# Side-chain substitutions in a minibinder for a Cro/C1-type protein

The target is a Cro/C1-type helix-turn-helix DNA-binding protein from Chitinophaga.

Target sequence: MDILIFIGNFKLQIATMADKLKLNRIKVVLAEKEIEQKVLAGMVKRDYNTINRICNNTSQPTLKLLYQIALALDVSVCDLLVDSKTVRLNVDGSFSK

Starting binder sequence: SVARLERRALRKIERALRRYADAMSLDSIAQFFIDFVDRSAERVGPRATPQELLEYMLENFDAADRELRRLAEEARRAAENQ

Co-folded model of the target and the binder:
């Protein structure tokens, strides 16, 4: 096997694993709308670090905050969520494997 | 085999993603390991096989995990100062 092809495929698998652990799409939606995280923070009256952690999937918003974000961005709440059938989250709250 | 070594390496990386996700963005952790692959490839050289690369990565995984732990702790402290 070509070592360069192997490396490329391995890196892709790492990125894919990271994506499957995400629960919200807020960062993606902000990028699509060309809205900065700082601007969103102002719109929903939260500090930047709170919004940054949510966008990075380091923490998750409350349901109420999720709705506030959806309203601020003029999207459905469903647009901000990853499809539950694709996540690697277990019922006990741990991530799979 | 190469497939077995690959699965082991990916499992270790996935565990690290889950372990540090509460402190660092998942993209940052993924990028850390992508960089680790590149550094490992440089160390084993352009003529190495996939098996040799994977063996090197597995041998050096604990050191990489220690570095990532430091980065995650630093990120946690920075967030607390906000």
């Amino acid at each position: 096997m070509d070592i360069l092809i192997f490396i490329g495929n391995f890196k892709l698998q790492i990125a894919t694993m990271a994506d499957k652990l995400k629960l919200n799409r807020i960062k993606v939606v902000l990028a699509e709308k060309e809205i900065e995280q700082k601007v969103l923070a102002g719109m929903v009256k939260r500090d930047y670090n709170t919004i940054n952690r949510i966008c990075n999937n380091t923490s998750q918003p409350t349901l109420k905050l999720l709705y506030q974000i959806a309203l601020a961005l003029d999207v459905s709440v469903c647009d901000l969520l990853v499809d539950s059938k694709t996540v690697r989250l277990n019922v006990d709250g741990s991530f799979s494997k | 085999s190469v497939a077995r070594l690959e699965r082991r390496a990916l499992r270790k990386i996935e565990r690290a993603l889950r372990r540090y996700a509460d402190a660092m963005s998942l993209d940052s952790i993924a990028q850390f390991f992508i960089d680790f692959v590149d550094r490992s490839a440089e160390r084993v050289g352009p003529r190495a096989t996939p098996q040799e690369l994977l063996e090197y990565m597995l041998e050096n995984f604990d050191a990489a995990d220690r570095e990532l732990r430091r980065l995650a702790e630093e990120a946690r402290r920075a967030a607390e100062n906000q």

Every structure here is predicted, and every effect on binding is a model's judgement of the interface rather than a measurement.

Mutant 1. D22N+F33W is predicted to be harmless but no real help, so the starting design remains the parent. In the binder's second helix, tryptophan rests against target I14 just as phenylalanine does, and the larger ring finds no new partner. Position 22, in helix 1, only grazes target T58, with or without its charge.

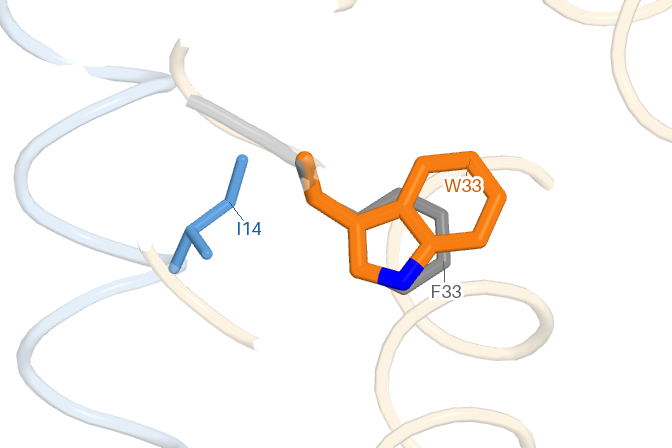
F33W beside target I14, with the old side chain in gray, the new one in orange and the target in blue. These views use one predicted model apiece and draw its polar contacts as dashes; the discussion ignores those that don't recur across predictions.

Mutant 2. With L26S+I34Q, the modelled interface improves, and this becomes the parent. Both helix 2 positions turn polar. L26 lies against target L21 and K22, whereas serine sits against A18 and L21 and hydrogen-bonds to the A18 backbone. Glutamine keeps isoleucine's contacts with target K11 and I14 and adds a hydrogen bond to the K11 backbone. Either new bond could explain the gain.

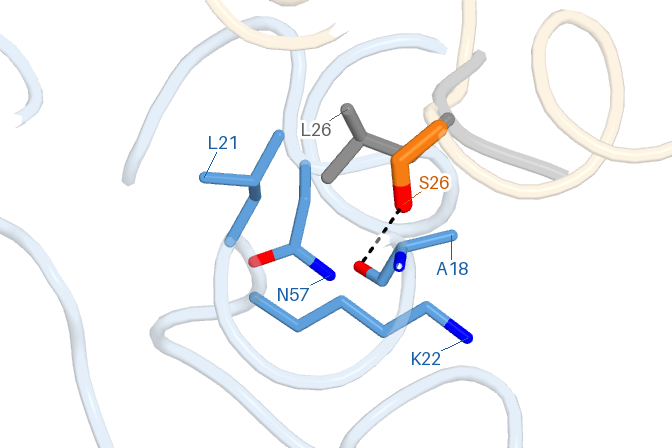
L26S among target A18, L21, K22 and N57.

Mutant 3. A23P+S26L is less likely to bind, by the model, and is dropped. Leucine returns to target L21 and K22, giving up the hydrogen bond to A18. Position 23 hardly reaches the target, but proline could disturb the end of helix 1, so both substitutions are suspects.

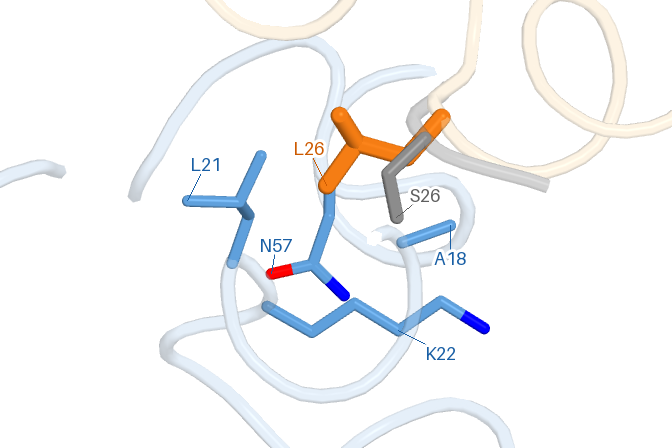
S26L with target A18, L21, K22 and N57.

Mutant 4. E14V+S25H is predicted to be very harmful, and the parent stays. E14 in helix 1 touches target M17 and K97, and S25 in the following loop touches target N56. Neither replacement holds a steady contact. The binder shifts, and helix 1 loses contacts with target F6, L21 and F95. Either substitution could be behind the move.

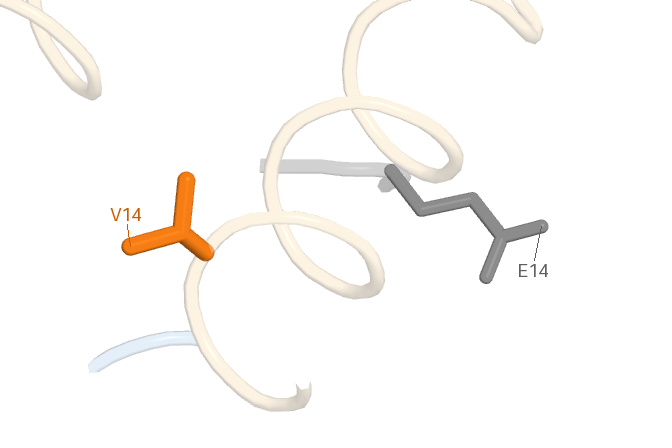
E14V, with parent and mutant overlaid.

Mutant 5. M24V+V37I is predicted to be helpful, and both substitutions are carried forward. Loop position 24 stays at the fringe, near target T58. In helix 2, isoleucine keeps valine's contacts with target I7 and F10 but loses K11, while binder Q34 lets go of target I14. The extra carbon may fit the hydrophobic patch better, but the contacts offer no clear explanation.

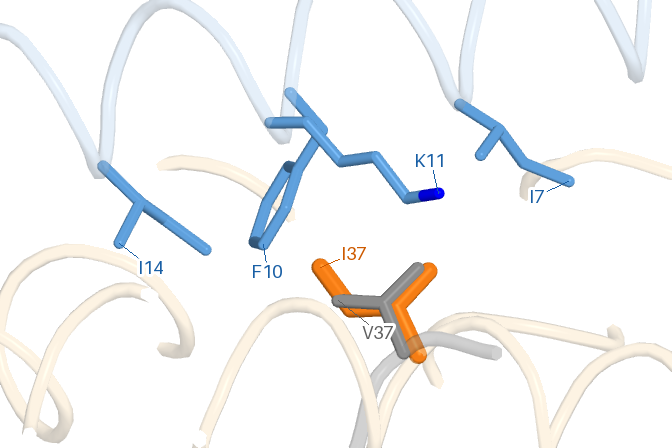
V37I facing target I7, F10, K11 and I14.

Mutant 6. I13V+P46M is far less likely to bind, by the model, and is discarded. The binder can no longer be placed reliably, leaving no new contacts to read. In the parent, I13 reaches from helix 1 to target F10, I14 and M17, while P46 only brushes target I3. Valine may underfill a central site, or losing proline may loosen the loop before helix 3.

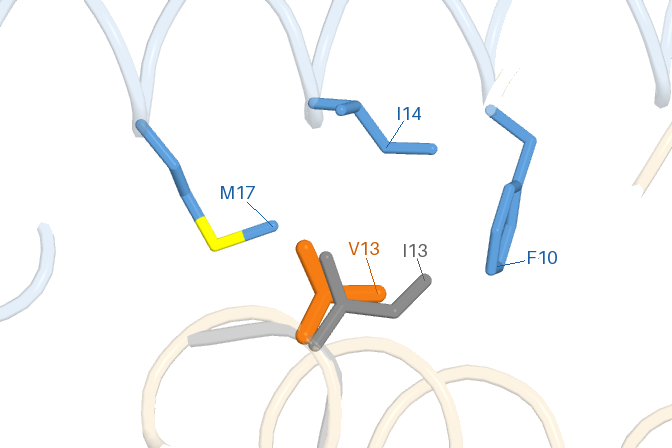
I13V overlaid on the parent's pose, with target F10, I14 and M17.

Mutant 7. The modelled interface deteriorates with L17M+S26L, so the parent is unchanged. In helix 1, methionine covers the same target residues as leucine: M17, A18 and L21. Position 26 again loses its backbone hydrogen bond, a plausible cost even though binder E14 gains a salt bridge to target R88.

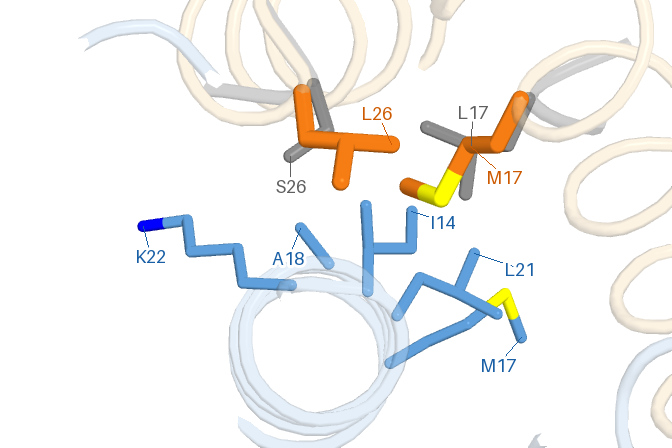
L17M+S26L against target I14, M17, A18, L21 and K22.

Mutant 8. L17M+P50R is predicted to be neutral and is not kept. Methionine retains leucine's partners and adds target I14. In helix 3, arginine at 50 touches target M1 and F6 in place of I3 and F6. Since L17M appears tolerable here, S26L is the likelier source of the previous mutant's decline.

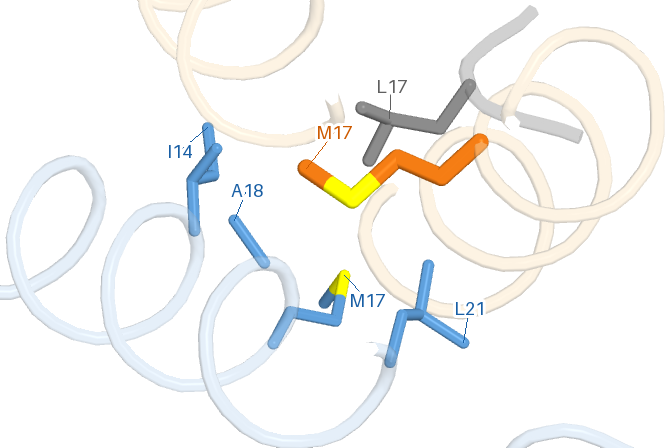
L17M with target I14, M17, A18 and L21.

Mutant 9. F33M+P50L leaves the modelled interface about level, and the parent stands. Methionine still meets target I14, and leucine still meets target I3 and F6. Both positions seem to accept varied side chains, although some contacts slip elsewhere, including the hydrogen bond from binder E6 to target Q13.

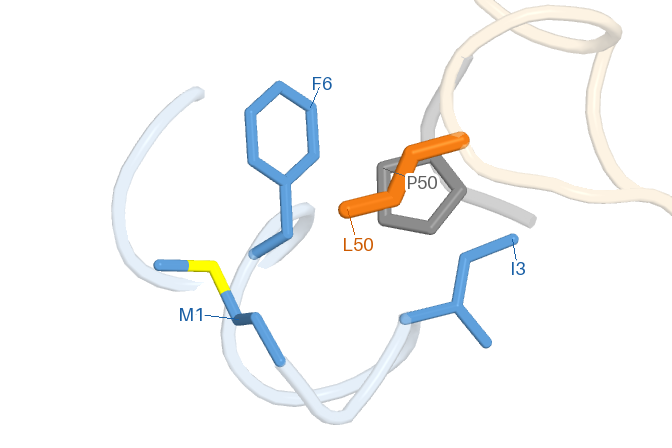
P50L near target M1, I3 and F6.

Mutant 10. R18D+D22S is more likely to bind, by the model, and becomes the parent. R18 in helix 1 only skims target L21, but aspartate forms a salt bridge with target R88 and lies against F95. Binder E14, one helical turn away, now pairs with R88 too. Position 22 remains marginal, so the charge reversal near the target's arginine is the likelier cause, though it is not tested alone.

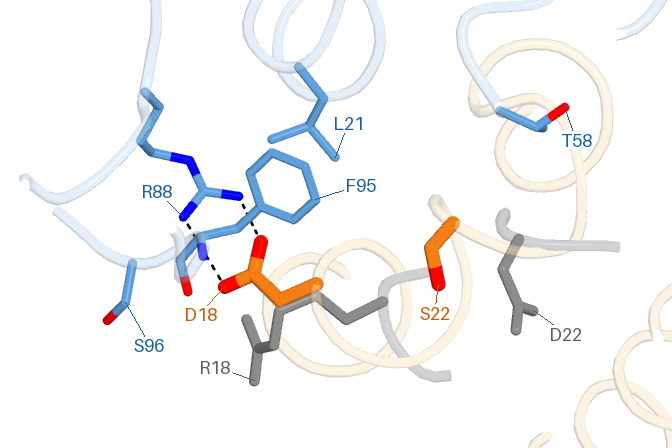
R18D+D22S with target L21, T58, R88, F95 and S96.

Mutant 11. E6D+I13K is predicted to be severely harmful and is rejected. No dependable pose emerges. In the parent's first helix, E6 leans on target F6 and F10 and hydrogen-bonds to Q13, while I13 covers target F10 and I14. Lysine would put a charge on that greasy surface, and the shorter aspartate may fall short of glutamate's partners.

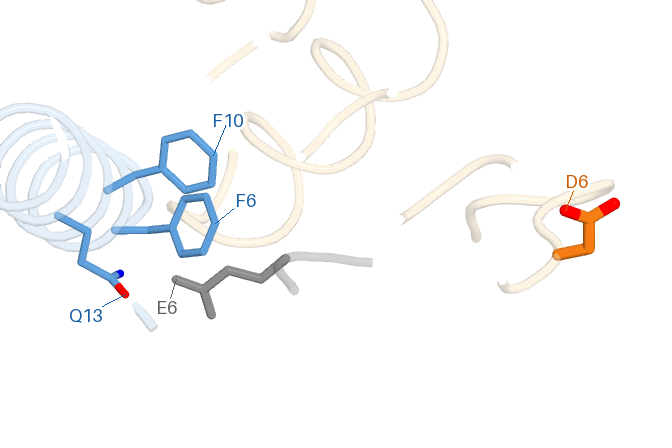
E6D overlaid on the parent's pose, with target F6, F10 and Q13.

Mutant 12. With A41S+L54R, the modelled interface deteriorates sharply, and neither substitution is kept. Position 41 in helix 2 scarcely meets target I7 in either form. L54 in helix 3 spans target F6 and F10, but arginine keeps only F6, and the bridge from binder E14 to target R88 disappears. A charged group probably fits poorly where leucine covers these aromatic rings.

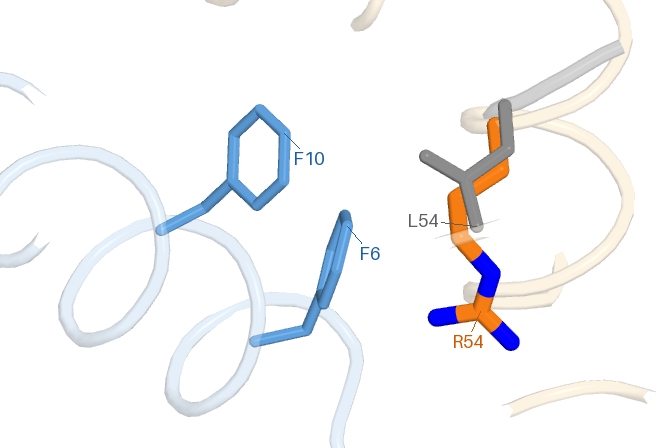
L54R beside target F6 and F10.

Mutant 13. L53M+Q82H is about as likely to bind as the parent, by the model, and is set aside. Methionine in helix 3 holds target F6 and I7 but releases I3. At the binder's C-terminus, histidine preserves the hydrogen bond to target N49 and also rests against it. Each replacement seems to do much the same job as the original.

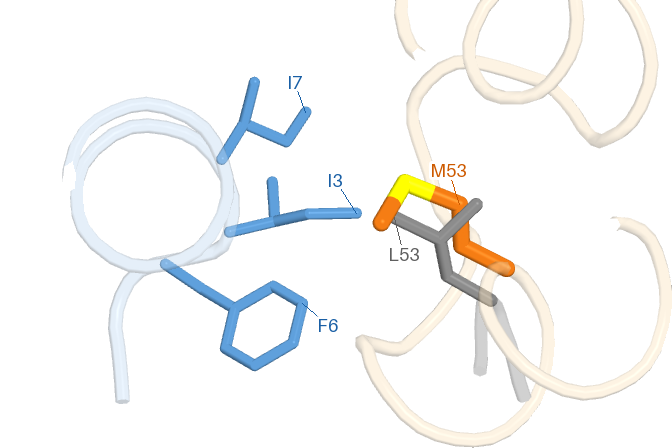
L53M with target I3, F6 and I7.

Mutant 14. E14M+L17E is predicted to do major harm and is dropped. Methionine at 14 still touches target M17 but cannot form a salt bridge with R88, and binder D18 loses its bridge as well. Glutamate at 17 barely reaches target M17, where leucine covers M17, A18 and L21. The pair removes a charge that has a partner and adds one facing hydrocarbon, and both moves may hurt.

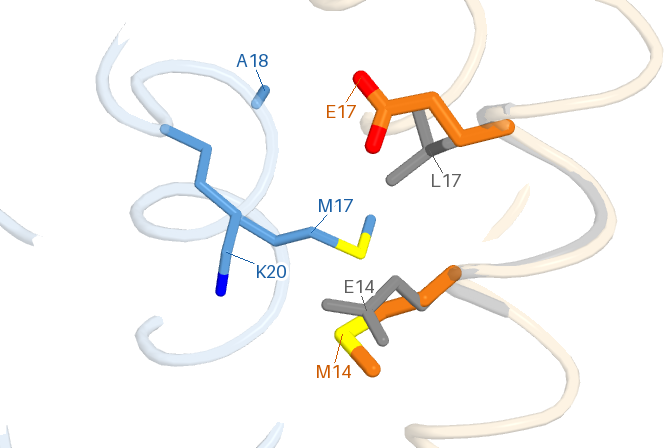
E14M+L17E, with the parent overlaid on the mutant's pose, near target M17, A18 and K20.

Mutant 15. A21F+L53F makes binding less likely, by the model, so the parent holds. F21 in helix 1 gains packing against target L21 and F95, and F53 keeps leucine's partners, target I3, F6 and I7. Binder I37 loses I7, perhaps through crowding, but the contacts do not clearly account for the result. Touching more of the target need not improve a prediction.

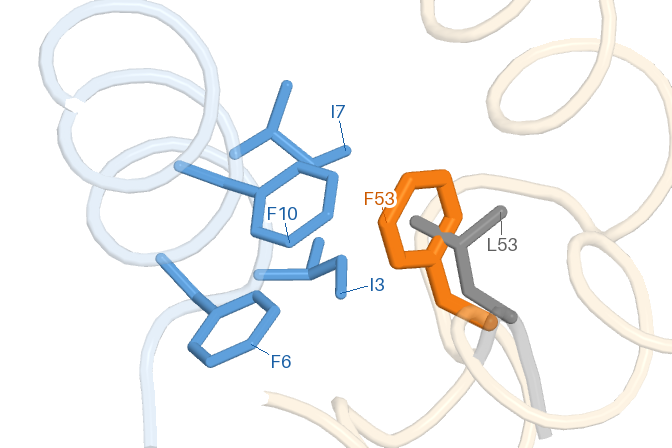
L53F among target I3, F6, I7 and F10.

Mutant 16. The modelled interface deteriorates greatly with D18R+A48G, which is discarded. Arginine at 18 finds no stable partner, and both salt bridges to target R88 vanish, consistent with repulsion between like charges. Position 48 is peripheral before and after, although glycine could add to the damage by making its loop more flexible.

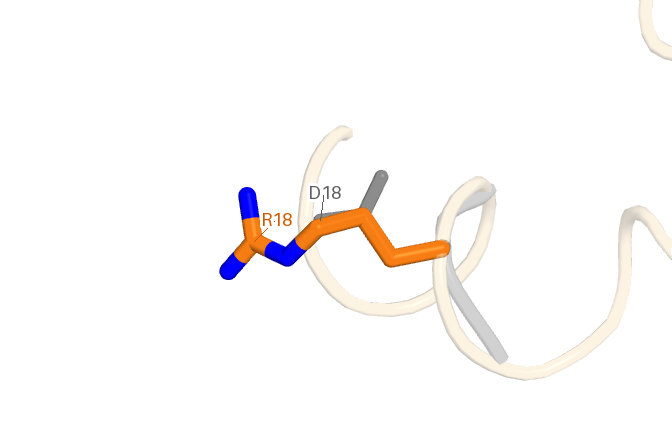
D18R, with parent and mutant overlaid.

Mutant 17. L10F+M57F is predicted to be harmless, with no gain to carry forward. The new ring in helix 1 keeps contact with target F10, Q13 and M17, and the one in helix 3 stays on target F10. Nearby packing rearranges and binder E6 loses its hydrogen bond, but both sites appear to have room for an aromatic group.

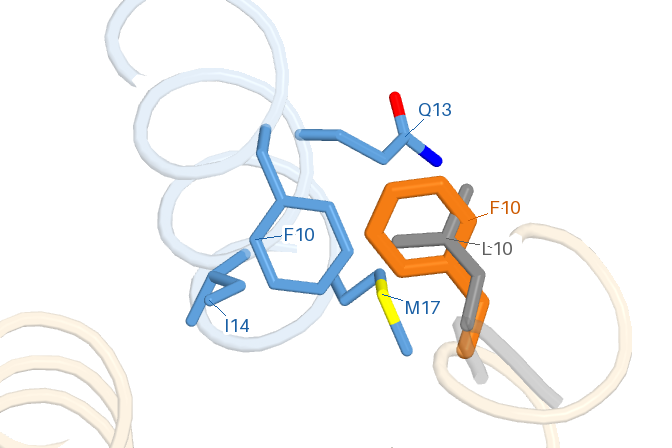
Binder substitution L10F facing target F10, Q13, I14 and M17.

Mutant 18. S25L+D27Y is much less likely to bind, by the model, and is rejected. The binder's placement becomes uncertain. In the parent, S25 sits against target N56, and D27 in helix 2 forms a salt bridge with target K22 despite the nearby negative charge of target D19. Tyrosine cannot make that bridge, and leucine may be too bulky for the loop, as histidine may be in mutant 4.

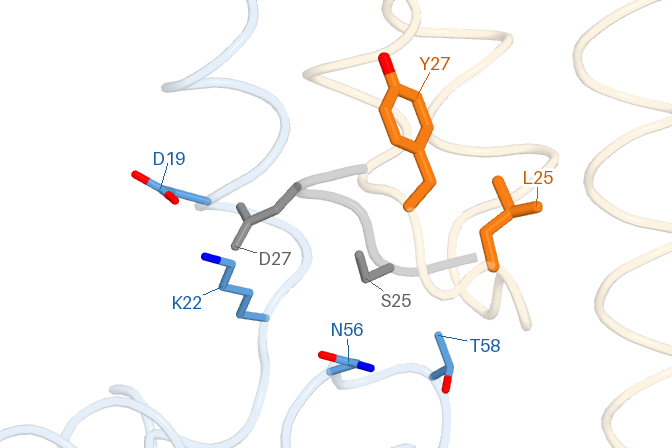
S25L+D27Y overlaid on the parent's pose, with target D19, K22, N56 and T58.

Mutant 19. S22E+Q34R is predicted to be harmful and is not adopted. Glutamate at 22 makes only glancing contact with target R53, T58 and F95. Arginine at 34 stays against target K11 but loses the backbone hydrogen bond, and binder F33 comes off target I14. The missing bond, or a positive charge beside lysine, could explain the decline.

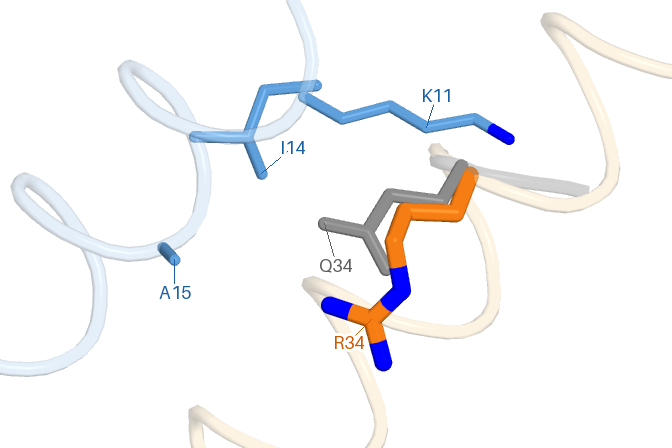
Q34R beside target K11, I14 and A15.

The best design overall is mutant 10, which carries R18D+D22S+M24V+L26S+I34Q+V37I. Its interface is confidently predicted, and the model rates it far more likely to bind than the starting design.

Final binder sequence: SVARLERRALRKIERALDRYASAVSSDSIAQFFQDFIDRSAERVGPRATPQELLEYMLENFDAADRELRRLAEEARRAAENQ

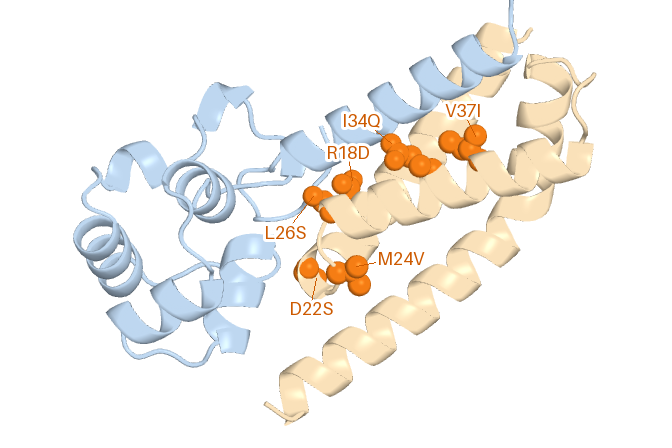
The final complex, with the target in pale blue, the binder in pale orange and side chains that differ from the start as orange spheres.

The predictions favor a hydrophobic core over the target's stripe of I3, F6, I7, F10, I14, M17 and L21. Binder L10, I13, L17, F33, I37, L53, L54 and M57 supply most of it. Certain nonpolar swaps are tolerated at 10, 17, 33, 53 and 57, whereas mutants with a charge at 13, 17 or 54 all fare far worse.

Around that core, the model prefers well-matched polar side chains: serine at 26 and glutamine at 34 to bond with the target backbone, acids at 14 and 18 for target R88, and a small serine at 25. The best design also pairs D27 and D38 with target K22 and K11, respectively. Because substitutions come in pairs, individual roles remain inferences, but the predictions argue against shrinking I13, enlarging S25, giving up either backbone hydrogen bond, or pointing a positive charge at target R88.